# Shaping a minibinder against a bacterial cofactor biosynthesis protein

The target is a bacterial dinitrogenase iron-molybdenum cofactor biosynthesis domain-containing protein, or possibly one domain of it: MKIALPVNEDKETVCISFGRTPLFLVLDAATGEKEYVDNSAAASQGGAGIKAAQILVDNGVDVLLTPRCGENAAAVFQAAEVAMYKTEGDSVEENLAAFKAGKLAVLSEIHSGFHNHGGK

The starting design is a 94-residue minibinder: DDEFERVVRELMERMSERHRRRIRKLLRLLRRLQRRLRREMRSGNPDRREIRSLIYDIIYLRELIIRRARKALREDRRRRRRRGRRRDDDDDDD

Co-folded model of the target and the binder:
């Protein structure tokens, strides 16, 4: 099972901007192996949410932990059967521990705002 | 676009219902984006940055839908060959 989070460049805090995050952490829960995947969608002129979601799908992600997710990205994840959970606080390690403990809620708030998240 | 619609329809006719449901979710997203693009283009004060973003999303999503549909057909064919027979109950797990 692979778990992903959008992370800031410090690799310790969750990035609030899913589509424009600089990095994704991808954790293999069975081995504990961590991989940091560059988010090439962050530099896109538009449509970063769809492209960012597909990057994670192509990396075999099963679960996304994120503070929020746009409706376009969510549709891509739903079509790929990627489960989405809402992060609490900005600590990557605390959110991973909370997920493993079953304490994170399913992500129920899908943004219907701009699909262009600026500067893409 | 007639070519896209024809190709997707042909691919979907051959895939399992589980995969068809997944493709329909993406098609609904595509239609929503297309409606939003039409509304923005007809606006008295169109947002050019929003229009550009929507066009990019639509182009990318159309290509993604085709890629996903072709992958679904390959997965369905592998499932049938692994069983060595045609059993519809293996496709009913959806």
């Amino acid at each position: 099972m692979k778990i992903a989070l959008p992370v800031n460049e410090d690799k310790e805090t969750v990035c609030i901007s899913f589509g424009r995050t600089p990095l994704f952490l991808v954790l293999d829960a069975a081995t504990g192996e961590k991989e940091y995947v560059d988010n090439s969608a962050a530099a896109s002129q538009g449509g970063a949410g769809i492209k960012a979601a597909q990057i994670l799908v192509d990396n075999g992600v099963d679960v996304l932990l994120t503070p929020r997710c746009g409706e376009n990205a969510a549709a891509v994840f739903q079509a790929a059967e990627v489960a989405m959970y809402k992060t609490e606080g900005d600590s990557v390690e605390e959110n991973l521990a909370a997920f493993k403990a079953g304490k994170l809620a399913v992500l129920s708030e899908i943004h219907s705002g701009f699909h262009n998240h600026g500067g893409k | 676009d007639d070519e896209f619609e024809r190709v997707v329809r042909e691919l979907m006719e051959r895939m399992s219902e589980r995969h068809r449901r997944r493709i329909r979710k993406l098609l609904r997203l595509l239609r929503r984006l297309q409606r939003r693009l039409r509304r923005e283009m007809r606006s008295g004060n169109p947002d050019r940055r929003e229009i550009r973003s929507l066009i990019y999303d639509i182009i990318y999503l159309r290509e993604l839908i085709i890629r996903r549909a072709r992958k679904a057909l390959r997965e369905d064919r592998r499932r049938r060959r692994r069983r060595g027979r045609r059993r519809d109950d293996d496709d009913d797990d959806d």

The site includes a glycine-containing loop around target Gly47, a helical stretch from Ile50 to Asp58, and another from Glu71 to Ala80, followed by Glu81. The binder meets it with helices 2 and 3. All structures and binding outcomes here come from computation, not from measurement. Substituted residues always belong to the binder.

## Helices 2 and 3 across the site

Trial 1 makes I58V, at a helix 3 position with no lasting target contact. Predicted binding is essentially unchanged. Valine also stays clear of the target, and the starting design is retained.

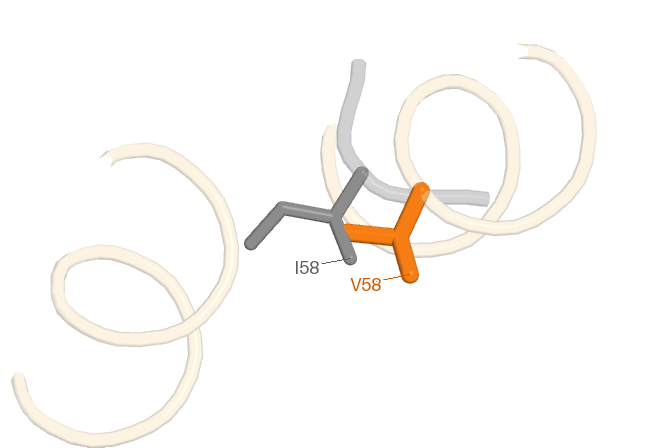
I58V is shown with the old side chain gray and the new one orange; target residues, blue in close-ups, are too distant to appear here. In every panel, a dashed line is a polar contact in that particular model; a bond that most other predictions lack is treated as absent in the text.

Trial 2, R67Q, replaces an arginine that forms a salt bridge with target Asp58. The modelled interface deteriorates, and the binder can no longer be placed reliably. Neutral glutamine cannot supply the charge pair, which probably helps anchor helix 3. Arg67 stays.

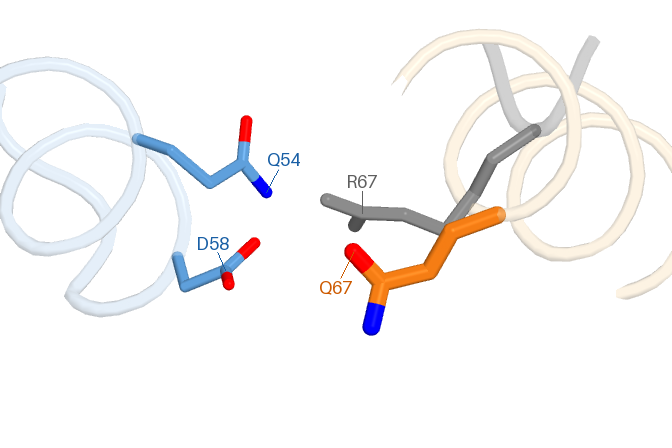
R67Q is shown with target Gln54 and Asp58.

In trial 3, L33I alters a leucine that grazes target Ile50 and Asn72. Predicted binding holds about level. Isoleucine makes the same marginal contacts and is not adopted.

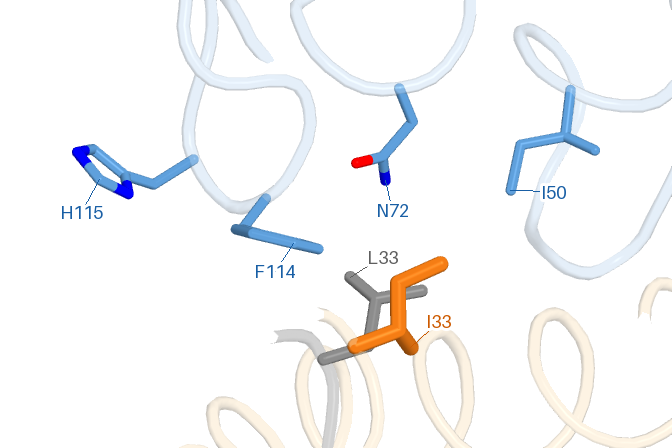
L33I is shown with target Ile50, Asn72, Phe114 and His115.

Trial 4 is L64H+R68N. Leu64 rests against target Gln54, while Arg68 hydrogen-bonds to Gln54 and lies against target Ala80. There is no clear predicted gain or loss. The binder shifts: His64 hydrogen-bonds to Gln54 and reaches target Val76, but Asn68 has no stable partner. New and lost contacts may cancel, and the pair is set aside.

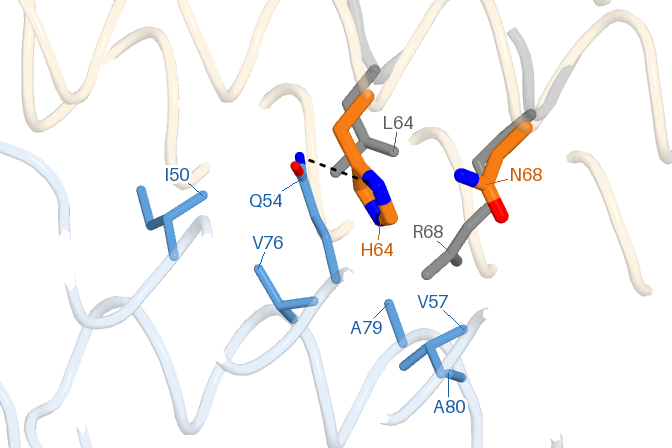
L64H+R68N is shown with target residues including Gln54, Val76 and Ala80.

Trial 5, R22V, exchanges an arginine that lies against target Glu81 and forms a salt bridge with it. Expected affinity is about the same. Valine settles on target Ala79, perhaps compensating for the lost charge pair with nonpolar contact. The starting design remains the best so far.

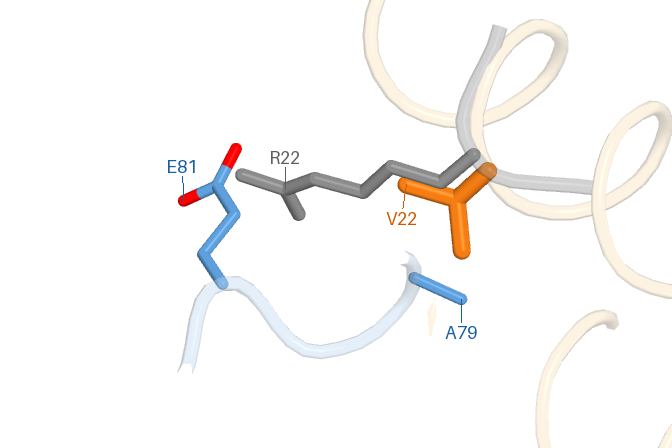
R22V is shown with target Ala79 and Glu81.

Trial 6 makes D57A. Binder Asp57 hydrogen-bonds to the backbone of target Gly47 and sits against Gly47 and Ile50. Predicted binding is reduced, and no dependable placement emerges. Alanine is probably too short and nonpolar to hold this loop, so Asp57 stays.

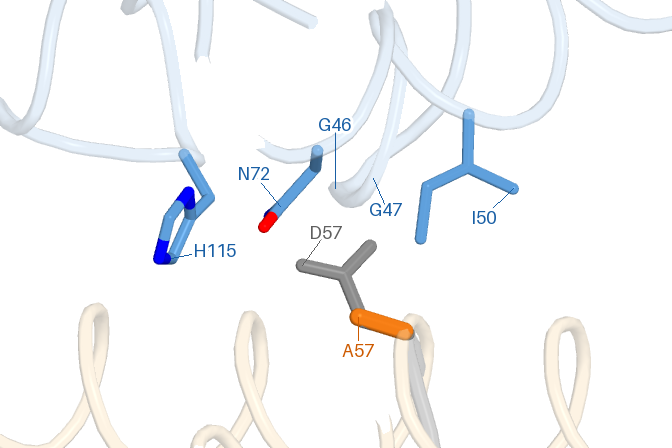
D57A is laid onto the earlier design's pose, near target Gly46, Gly47, Ile50, Asn72 and His115.

## Around target Ala79 and Ala80

Trial 7, L64V+R68F, replaces the leucine on target Gln54 and the arginine spanning target Gln54 and Ala80. The result is a large predicted gain. In a shifted pose, Val64 contacts target Gln54 and Val76, Phe68 covers target Ala79 and Ala80, and binder Tyr60 reaches target Gly47. Small alanine side chains plausibly offer a nonpolar surface that suits an aromatic ring, although neither substitution is tested alone. Both are carried forward.

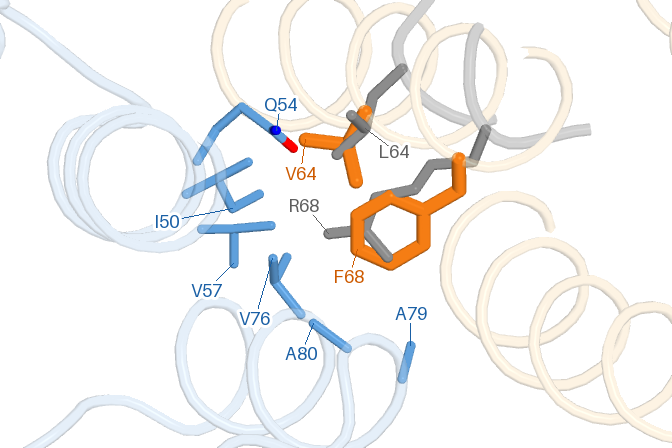
L64V+R68F is shown with target Ile50, Gln54, Val57, Val76, Ala79 and Ala80.

Trial 8 makes R22N. In the best design so far, Arg22 hydrogen-bonds to the backbone of target Ala79 as well as pairing with Glu81. The modelled interface improves. Asn22 keeps the backbone bond, nestles against Ala79 and hydrogen-bonds to Glu81, while binder Leu26 gains contact with target Val76. A short amide may allow a closer fit while keeping polar bonds that valine could not make. Asn22 is kept.

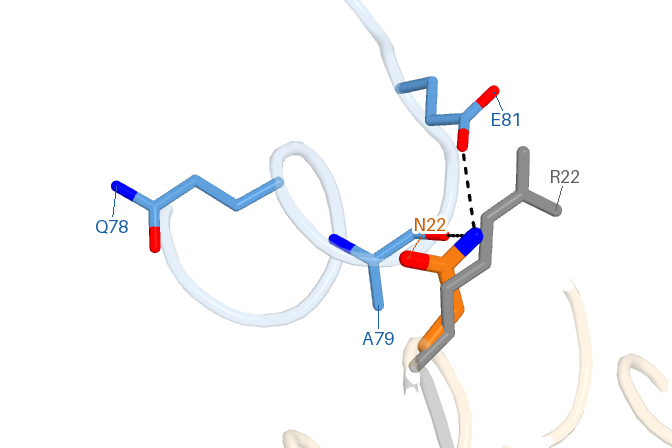
R22N is shown with target Gln78, Ala79 and Glu81.

## Along helix 2 and beside the target's loops

Trial 9, E40A, removes a glutamate that has no regular partner on the target. Predicted binding is effectively unchanged. Alanine is equally uninvolved and is not retained.

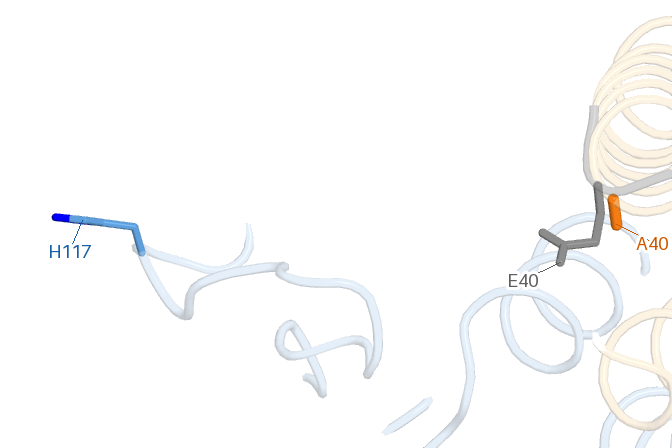
E40A is shown with target His117.

Trial 10 is R32N+L33Y. Arg32 forms a salt bridge with target Glu71, and Leu33 brushes target Asn72. The pair is predicted to diminish binding sharply. Tyr33 lies against Asn72 and hydrogen-bonds to it, but Asn32 loses hold of the target, and binder Asp57 loses its own bond to Asn72. The missing salt bridge, the bulkier ring or both could be responsible. Neither substitution is kept.

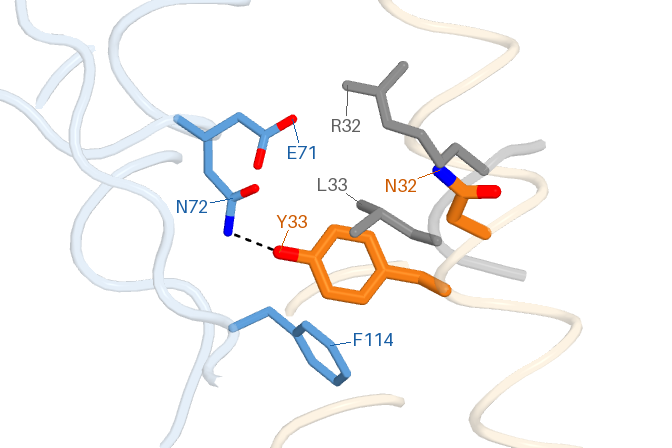
R32N+L33Y is shown with target Glu71, Asn72 and Phe114.

Trial 11 combines R36E+Y56N. Arg36 has no persistent contact, whereas Tyr56 lies over target Gln45 and Gly46. The outcome is a predicted loss, and the pair is dropped. Glu36 finds no partner. Asn56 touches Gly46 and bonds to the Gln45 backbone, but binder Tyr60 loses a hydrogen bond to target Ser44, and binder Arg67 loses contact with target Gln54. A broad ring may support this loop better than a small amide.

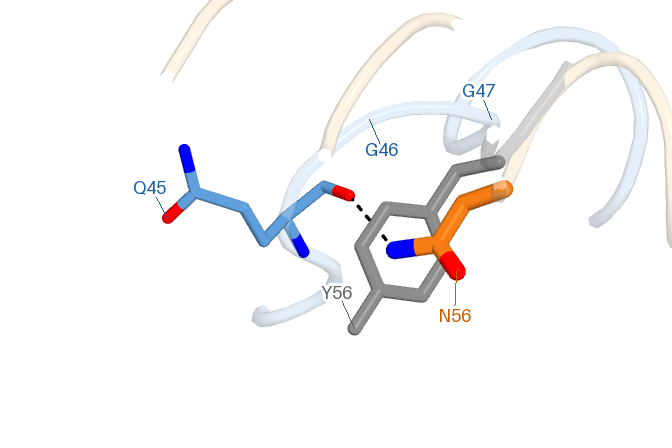
Y56N is shown with target Gln45, Gly46 and Gly47.

Trial 12, K25I+R36E, changes two basic residues, neither in steady contact with the target. It is expected to enhance affinity, and both substitutions are carried forward. Ile25 fits against target Ala75, Gln78 and Ala79, and Glu36 meets target Phe114. Wider nonpolar coverage of the alanine-rich helix is a plausible reason, but the two contributions cannot be separated.

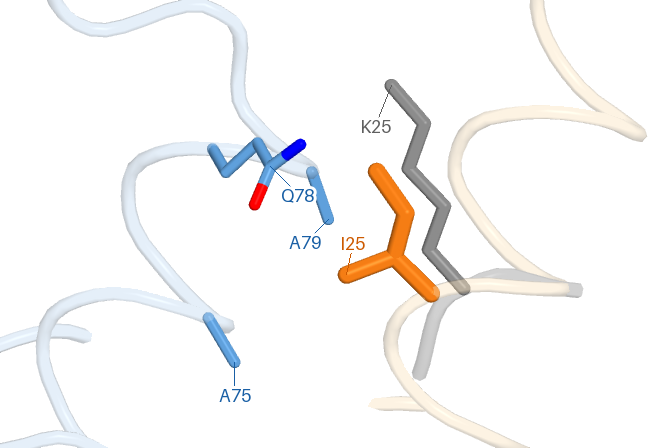
K25I is shown with target Ala75, Gln78 and Ala79.

## The helix 3 face and its neighbours

Trial 13 makes S53V, where serine only skims target Gly46 and Gly47. Predicted binding stays much the same. Valine rests on Gly46, apparently adding too little to matter, so Ser53 remains.

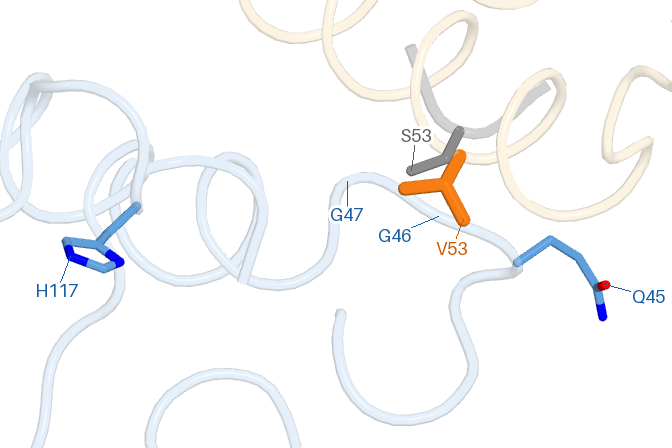
S53V is shown with target Gln45, Gly46, Gly47 and His117.

In trial 14, K71R replaces a lysine without a stable target contact. Expected affinity hardly moves. Arginine keeps the charge and only just reaches target Val57 and Ala80. It is not adopted.

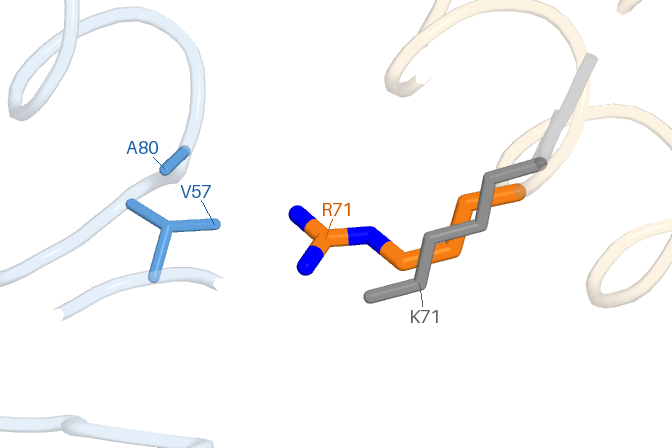
K71R is shown with target Val57 and Ala80.

Trial 15 is D57E+K71R. Binder Asp57 now rests on target Ile50, and Lys71 is still unengaged. Predicted binding is again about unchanged. Glu57 contacts target Gly47 and Ile50 and hydrogen-bonds to target Asn72 and His115, while Arg71 grazes target Val57. However, binder Tyr60 loses Gly47 and binder Phe68 loses Val57, which may offset the new bonds. The best design so far stands.

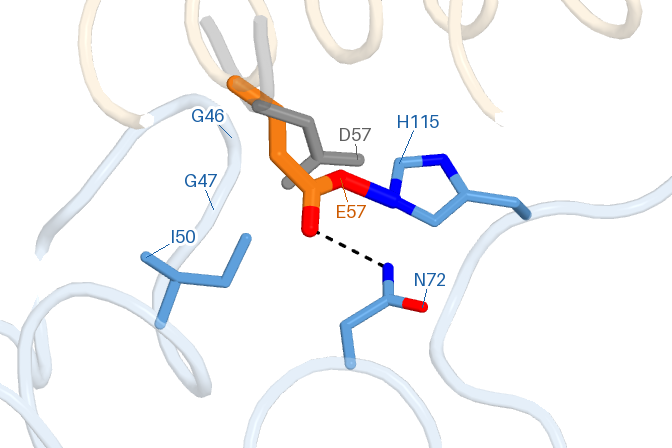
D57E is shown with target Gly46, Gly47, Ile50, Asn72 and His115.

Trial 16 makes E36Q+V64L. Glu36 sits against target Phe114, and Val64 against target Gln54 and Val76. The pair is expected to reduce affinity and is discarded. Gln36 leaves Phe114 and merely brushes target His115. Leu64 keeps valine's partners, but binder Tyr60 loses target Gly47. The longer leucine may disturb the seating of helix 3, or the lost Phe114 contact may matter more.

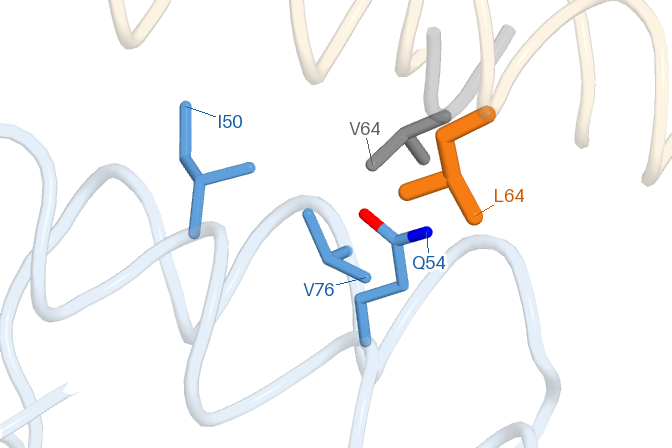
V64L is shown with target Ile50, Gln54 and Val76.

## The whole interface

The best design overall carries R22N+K25I+R36E+L64V+R68F. Its interface is modelled with confidence, and predicted binding is greatly improved over the start.

Its sequence is: DDEFERVVRELMERMSERHRRNIRILLRLLRRLQRELRREMRSGNPDRREIRSLIYDIIYLREVIIRFARKALREDRRRRRRRGRRRDDDDDDD

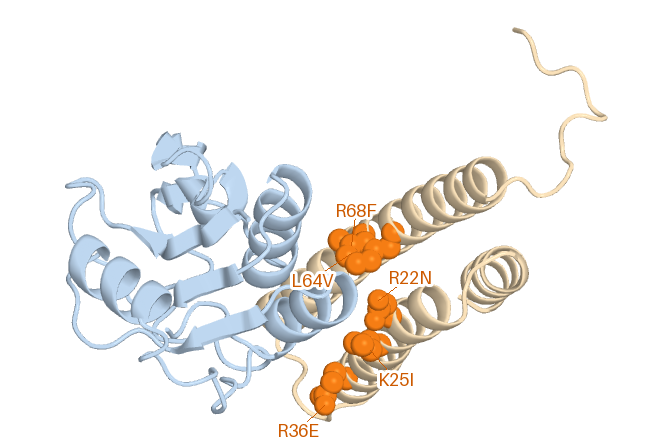
The whole final complex is shown with the target pale blue, the binder pale orange and side chains that differ from the start as orange spheres.

The predictions favor a nonpolar centre with polar partners at its edges. On helix 2, binder Ile25, Leu26 and Leu29 cover the target helix around Ala75, Val76 and Ala79. On helix 3, compact Val64 together with aromatic Phe68 covers target Gln54, Val57, Val76, Ala79 and Ala80. The rings of binder Tyr56 and Tyr60 lie along the glycine loop, while binder Leu33, Glu36 and Leu54 meet target Phe114.

At the edges, the predictions favor binder arginines at 18, 32 and 67, facing target Glu81, Glu71 and Asp58 respectively, though only Arg67 is tested alone. Binder position 22 does best with a short amide, and position 57 accepts either acidic side chain. The changes to avoid are neutral glutamine at 67, alanine at 57, and the combinations R32N+L33Y, R36E+Y56N and E36Q+V64L. A new hydrogen bond is no assurance of a predicted gain when established packing or a salt bridge is lost along with it.